# Designing a minibinder for a streptococcal ketosteroid isomerase-related protein

The target is a ketosteroid isomerase-related protein from Streptococcus, possibly a single domain of it.

Target sequence: MGMIEMTVDYKELVAQSYQAMAEGRIADFKAYFADQLVWKEAEGFPYGGVYHGIDAVVDHVHSRLGSEWMDYQATPKAYFVSENQVVVHGQYSGTYKKTNKFFRADFAHFYRFDEAGKVVNFIQVVDSALVQAAMTL

Starting binder: MAEFEFPAVSLEDYEEGEVRFVLEVEDEDGEVIDAIFEIGYVSEDEAYLKAYDAETGEPLSAPSFTVLEVVR

Here is the predicted structure of the unmutated complex.
Amino acid sequence: MGMIEMTVDYKELVAQSYQAMAEGRIADFKAYFADQLVWKEAEGFPYGGVYHGIDAVVDHVHSRLGSEWMDYQATPKAYFVSENQVVVHGQYSGTYKKTNKFFRADFAHFYRFDEAGKVVNFIQVVDSALVQAAMTL
Amino acid sequence: MAEFEFPAVSLEDYEEGEVRFVLEVEDEDGEVIDAIFEIGYVSEDEAYLKAYDAETGEPLSAPSFTVLEVVR
């Protein structure tokens, strides 16, 4: 073996980011994202919108998931990589506190990395009808 | 033979069947199109991702898709 090529393992970075959030390691989670991050949360998802920068995402999405839902989880099932892009299929599950209703819904997460190995774009896709049903009495 | 088919690099769980998502993507020419992303589970060890133009049914080009969508 002549030269070991140092390549970015985008799948592992994404998997580590899920683990960091699941373990409540927020500063570690934030470090995976570029300063100029554009994060699109699905329109019909309760915290839907376009967020700029990971601080806004944590403040408006993750913290609200933690406070408004019981046992909210994002469980990855399969990872797909094409160059600097990663697609994750997984399932959300959780119980909305105000209704005590459980939901489970498939999601897809689309990640694009910049040249520094940081996430610069994120798109969440989810069947919003399932999550909205849990939020409605 | 499918130009735009990616095997999973990691399979954490098995769920028989397929899941499809539709979203806007920007192709290599800068055109915004609707794409169907299909994820299918073949076995406990194999899953795939395919993407194709939602209007024409043609596979998207394999070397690059850029997912850019504005929800608002």

Every structure and binding outcome here is a computed estimate, and nothing has been measured.

## Phe6Ile + Ala8Lys + Ala47Thr

Q: Binder loop residues Phe6 and Ala8 rest on target Ser82 and Phe80, respectively, and strand residue Ala47 grazes that same Phe80. What would you anticipate from these mutations?

A: A large predicted decline, with no reliable pose. Two mutations put polar groups near an aromatic ring, which may contribute.

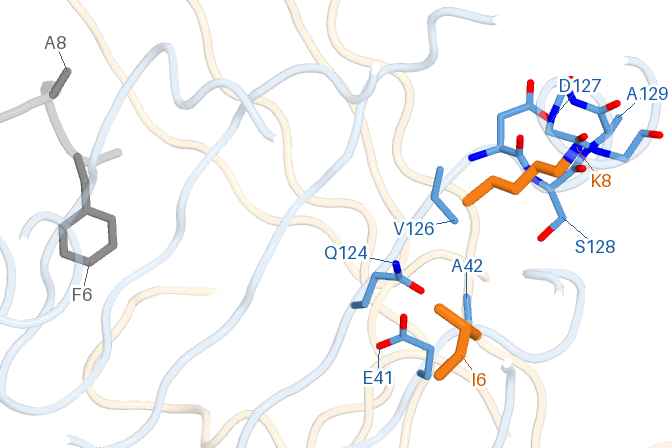
Phe6Ile + Ala8Lys laid onto the parent's pose, with old side chains gray, new ones orange and target residues, including Gln124, Val126 and Leu130, blue. The close-ups each come from a single predicted structure, whose polar contacts are dashed; the text counts only contacts that most of the models share.

## Tyr41Phe + Pro63Tyr + Glu69Lys

Q: Binder strand residue Tyr41 lies against target Ala78 and hydrogen-bonds to target His89. The binder's Pro63 and Glu69 hardly reach the target. Where does this design stand against the parent, the best design so far?

A: Far behind in predicted binding, with no trustworthy placement. Losing the tyrosine hydroxyl is a plausible cause, though it is not tested alone.

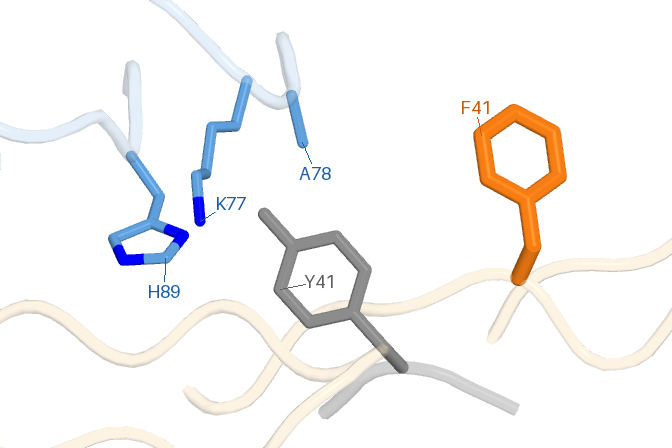
Tyr41Phe laid onto the parent's pose, beside target Lys77, Ala78 and His89.

## Phe6Thr + Glu12Asn + Val70Ser

Q: Binder Phe6 touches target Ser82, loop residue Glu12 pairs its backbone with target Lys77, and Val70 has no stable partner. How does this design stack up?

A: Roughly level in the prediction, so the parent stays. The binder shifts, its Thr6 and Asn12 disengage, and its Ser70 meets target Val50. New contacts may offset the lost ones.

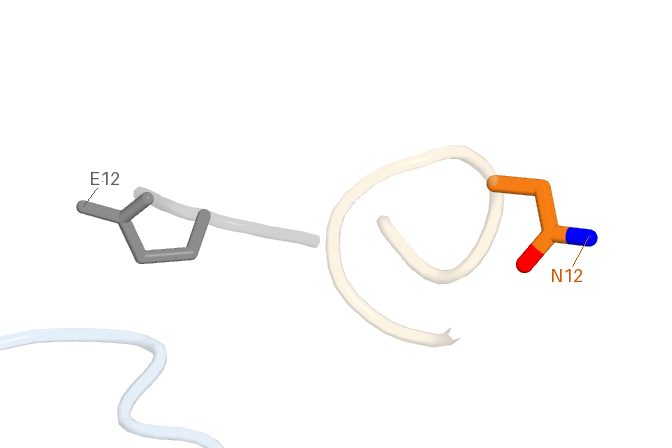
Glu12Asn, with the parent laid onto the new pose and no target residue near enough to draw.

## Ala8Leu + Tyr41Leu + Val67His

Q: Binder Ala8 touches target Phe80, Tyr41 bonds to target His89, and strand residue Val67 sits against target Phe110 and Ile123. Would these mutations be worth keeping?

A: No, predicted binding falls steeply and no dependable pose emerges. Leucine cannot replace the hydrogen bond, and histidine may be too polar for valine's greasy site.

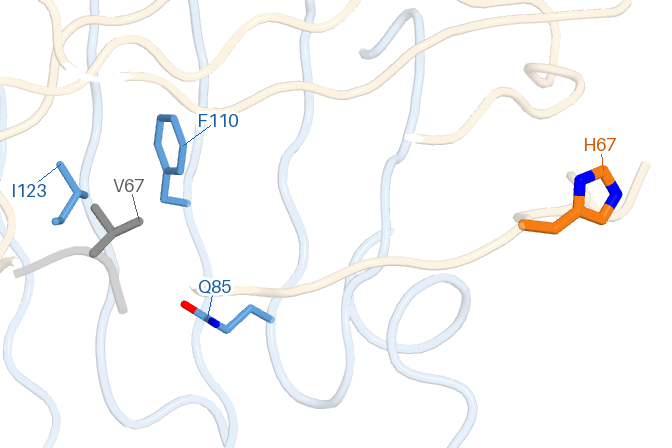
Val67His laid onto the parent's pose, near target Gln85, Phe110 and Ile123.

## Asp13Gly + Phe21Glu + Val71Ser

Q: Binder loop residue Asp13 makes a backbone bond to target Lys77, strand residue Phe21 covers target Phe107, Ala108 and Val125, and Val71 is free. Good idea or bad?

A: Bad, by a wide predicted margin, and the pose is uncertain. Putting a carboxylate on a nonpolar patch is probably costly.

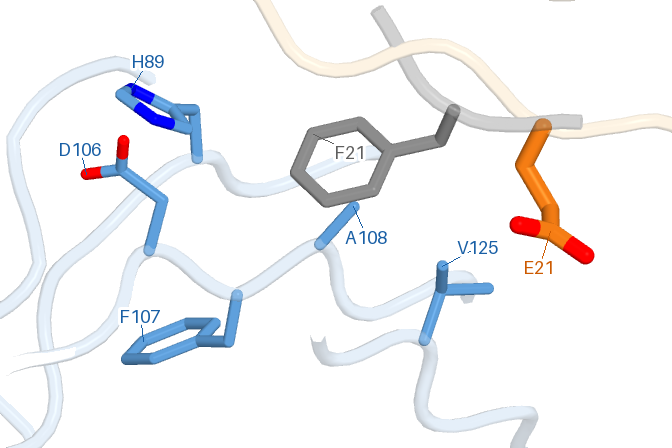
Phe21Glu among target Asp106, Phe107, Ala108 and Val125.

## Leu11Arg + Phe21Tyr + Tyr48Gln

Q: On the binder's strands, Leu11 touches target Ala78, Phe21 covers the patch around target Ala108, and Tyr48 brushes target Phe80. What would you expect here?

A: A predicted decline. Binder Tyr21 gains a hydrogen bond to target His89, but the pose shifts and binder residues 6, 8 and 9 lose contacts. The new bond apparently cannot compensate.

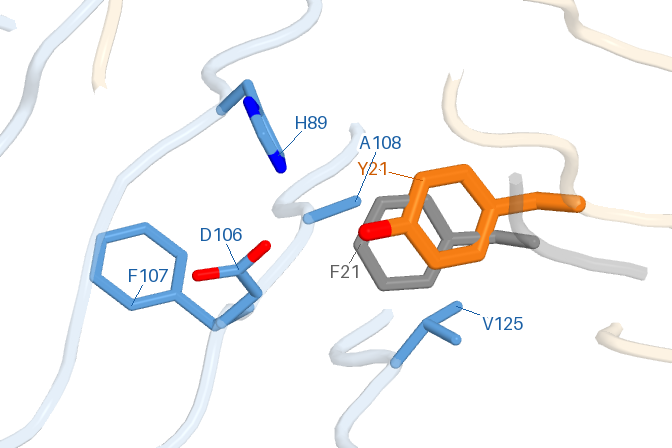
Phe21Tyr with target His89, Ala108 and Val125.

## Val19Ala + Phe21Met + Tyr41Asp

Q: Binder strand residue Val19 leans on target Asp106, while Phe21 and Tyr41 lay their rings on target Ala108 and His89, respectively. Where does this design land?

A: Far behind the parent, the model predicts, with no credible pose. Removing two rings and trimming a valine probably strips away too much packing surface.

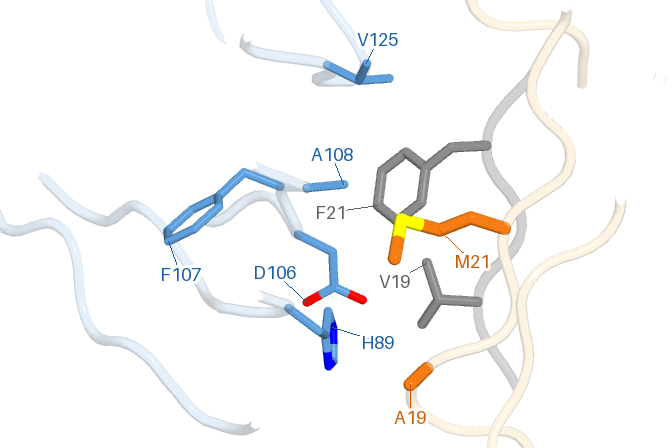
Phe21Met + Val19Ala facing target Asp106, Phe107, Ala108 and Val125.

## Glu15Tyr + Glu69Tyr + Val71Lys

Q: Binder loop residue Glu15 forms a salt bridge with target Lys77 and a hydrogen bond with target Gln91, though it lies near the like-charged target Asp106. The binder's Glu69 and Val71 are peripheral. How does this design compare?

A: Predicted binding is much poorer, and the binder cannot be placed reliably. The lost salt bridge may outweigh any relief from repulsion.

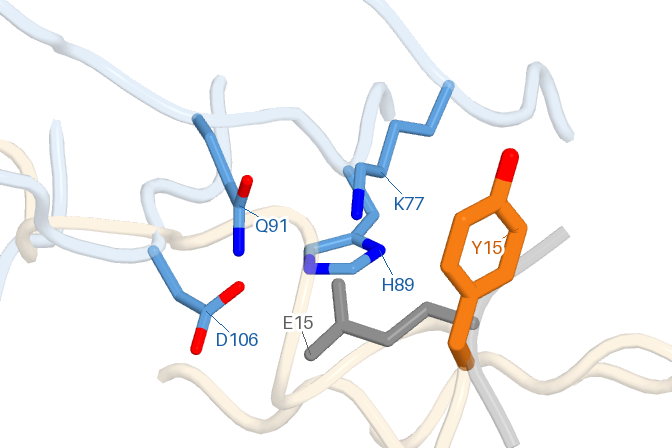
Glu15Tyr laid onto the parent's pose, near target Lys77, Gln91 and Asp106.

## Ala8Leu + Asp13Gln + Phe65Tyr

Q: In the binder's loops, Ala8 meets target Phe80, Asp13 meets target Lys77, and Phe65 meets target Gln85. Are these mutations worth adopting?

A: Yes, predicted binding improves, and this becomes the parent. Binder Leu8 offers target Phe80 a larger nonpolar surface, Gln13 keeps the backbone bond, and Tyr65 reaches target Phe110. The loop at binder residues 5 and 6 also gains contacts. No single mutation can claim the credit, but the earlier decline with Ala8Leu now seems due to its companions.

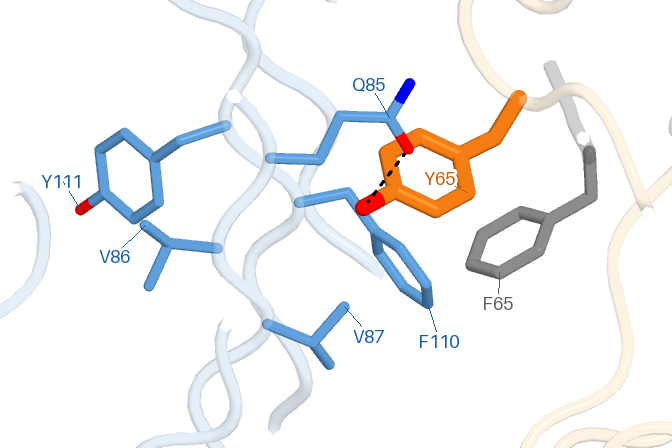
Phe65Tyr, with the parent laid onto the new pose, near target Gln85, Val87 and Phe110.

## Glu5Tyr + Tyr65Phe + Glu69Arg

Q: Binder loop residue Glu5 bonds through its backbone to target Ser82, Tyr65 touches target Gln85 and Phe110, and strand residue Glu69 now forms a salt bridge with target Arg112. Is this a good move?

A: It is: predicted affinity rises, and this is the new parent. Binder Tyr5 keeps the backbone bond, while Phe65 and Arg69 make no lasting contact. Binder Val67 settles onto target Phe110 and Ile123, and Val70 onto target Val125. Better nonpolar seating of this strand may outweigh the lost salt bridge.

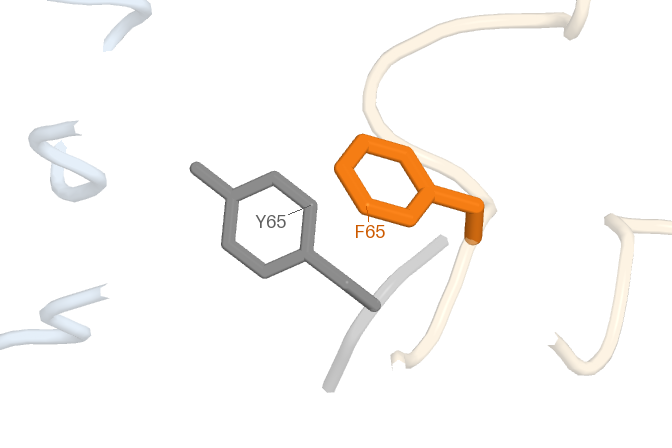
Tyr65Phe, with the previous parent laid onto the new pose and no target residue near enough to draw.

## Val19Arg + Phe21Trp + Tyr48Trp

Q: Binder Val19 touches target Asp106, Phe21 spans target residues 106 to 108 and Val125, and Tyr48 skims target Phe80. What do you anticipate with larger side chains?

A: A decline in predicted binding. Binder Arg19 gains a salt bridge to target Asp106, but Trp21 retains only target Ala108 and Val125. The bigger ring may fit less well.

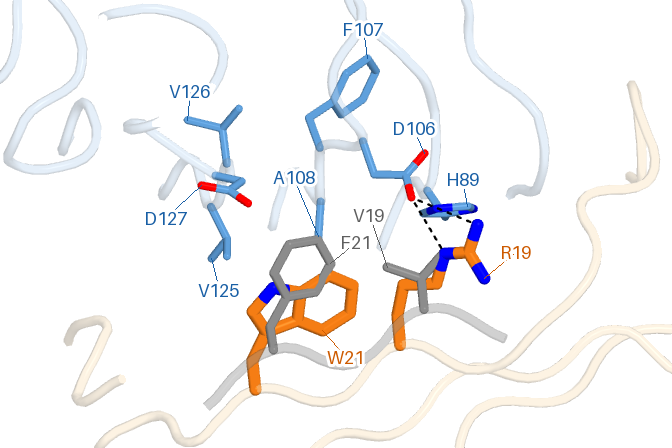
Phe21Trp + Val19Arg beside target His89, Asp106, Ala108 and Val125.

## Leu11Lys + Val19Tyr + Pro63Ala

Q: Binder Leu11 now only grazes target Lys77 and Ala78, Val19 rests on target Asp106, and loop residue Pro63 brushes target Gln85. Where does this design stand?

A: Far behind, by prediction. Binder Tyr19 touches more of the target, while Ser10 loses its packing on target Lys11 and Tyr79. These contacts hardly explain so large a drop.

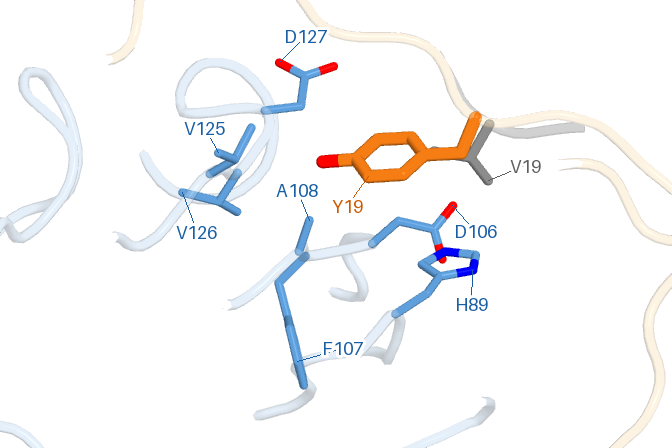
Val19Tyr against target His89, Asp106, Phe107 and Ala108.

## Phe6Thr + Ile39Val + Tyr48Arg

Q: Binder Phe6 now nestles among target Phe80, Val81, Ser82, Gln85 and Val87. Strand residue Ile39 touches target Phe80 and His89, and Tyr48 remains marginal. How does this design measure up?

A: It is predicted to trail badly, without a convincing pose. Phe6Thr was tolerated earlier, when the ring touched less. It may cost more now, or the other two mutations may be responsible.

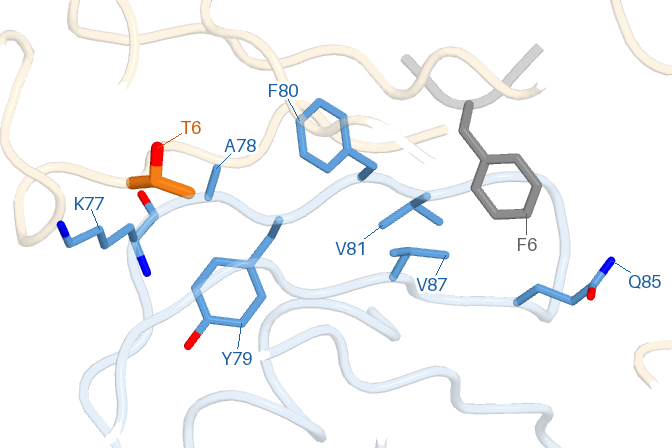
Phe6Thr laid onto the parent's pose, near target Phe80, Val81, Gln85 and Val87.

## Pro7Asn + Val9Tyr + Val67Asp

Q: Binder loop residue Pro7 and strand residue Val9 pair their backbones with target Val81 and Tyr79, respectively. Val67 sits on target Phe110 and Ile123. Would you keep these mutations?

A: No, predicted binding drops sharply. Both backbone bonds survive, and binder Tyr9 adds a hydrogen bond to target Asp9. But binder Asp67 leaves the nonpolar patch, which, like the histidine result, suggests that this site disfavors polar groups.

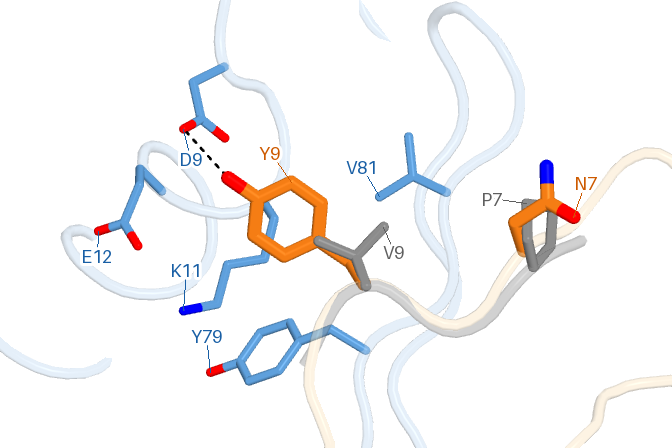
Val9Tyr + Pro7Asn alongside target Asp9, Lys11, Tyr79 and Val81.

## Pro7Tyr + Gln13Gly + Leu49Val

Q: Binder Pro7 and Gln13 make backbone bonds to target Val81 and Lys77, respectively, and strand residue Leu49 touches target Phe80 and Val87. Good idea or bad?

A: Bad, as predicted affinity falls. Binder Tyr7 adds packing on target Val81, but the shorter Val49 misses target Val87 and Gly13 lets go. Glycine's flexibility may loosen the backbone pairing.

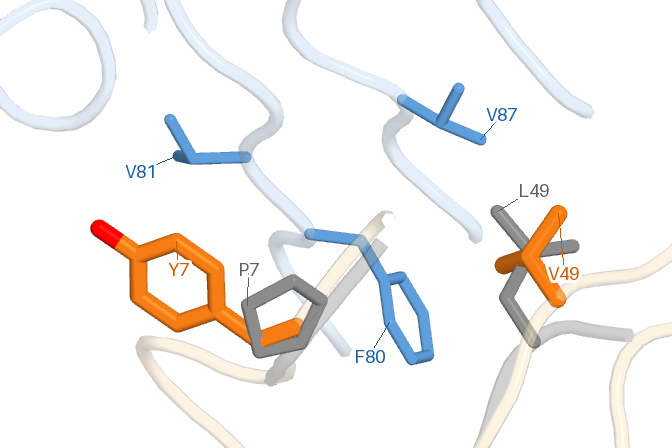
Pro7Tyr + Leu49Val near target Phe80, Val81 and Val87.

## Leu8Ala + Leu11Glu + Tyr41Glu

Q: Binder Leu8 lies on target Phe80, Leu11 grazes target Lys77 and Ala78, and Tyr41 bonds to target His89. What outcome would you expect?

A: A large predicted decline. The pose shifts, binder Ala8 leaves target Phe80, and neither glutamate holds a contact. Lost packing and the lost hydrogen bond probably both contribute.

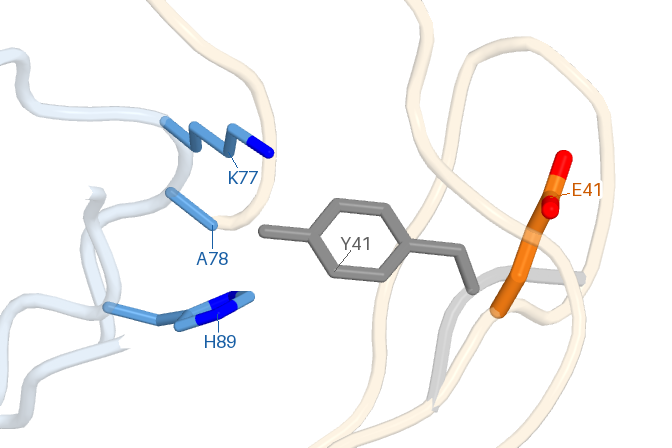
Tyr41Glu near target Lys77, Ala78 and His89.

## What this target wants

The best design carries Glu5Tyr + Ala8Leu + Asp13Gln + Glu69Arg, with position 65 back to phenylalanine. It is predicted to bind far better than the starting binder, with a confidently modelled interface.

Final binder: MAEFYFPLVSLEQYEEGEVRFVLEVEDEDGEVIDAIFEIGYVSEDEAYLKAYDAETGEPLSAPSFTVLRVVR

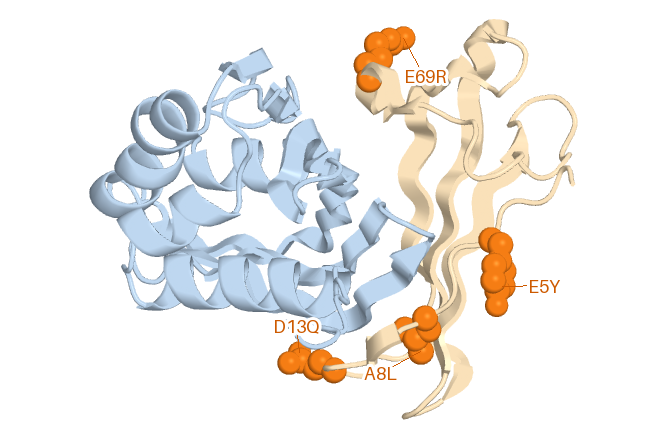
The final complex, with the target pale blue, the binder pale orange and side chains that differ from the start as orange spheres.

The predictions favor a binder whose residues 5 to 13 run along target residues 77 to 82 through backbone hydrogen bonds, with salt bridges from binder Glu12 to target Lys11 and from binder Glu15 to target Lys77. They favor nonpolar side chains around target Phe80, supplied by binder Phe6, Leu8, Ile39 and Leu49. Binder Phe21, Leu23, Phe37, Val67 and Val70 cover the greasy surface of target Ala108, Phe110, Ile123 and Val125, while binder Tyr41 offers target His89 both a ring and a hydrogen bond.

Because the mutations come in groups, the cautions are inferences. The predictions disfavor replacing binder Leu11, Val19, Phe21 or Tyr41, placing glycine at binder position 13, and placing polar side chains at binder position 67. An added hydrogen bond or salt bridge seems a poor trade when packing is lost along with it.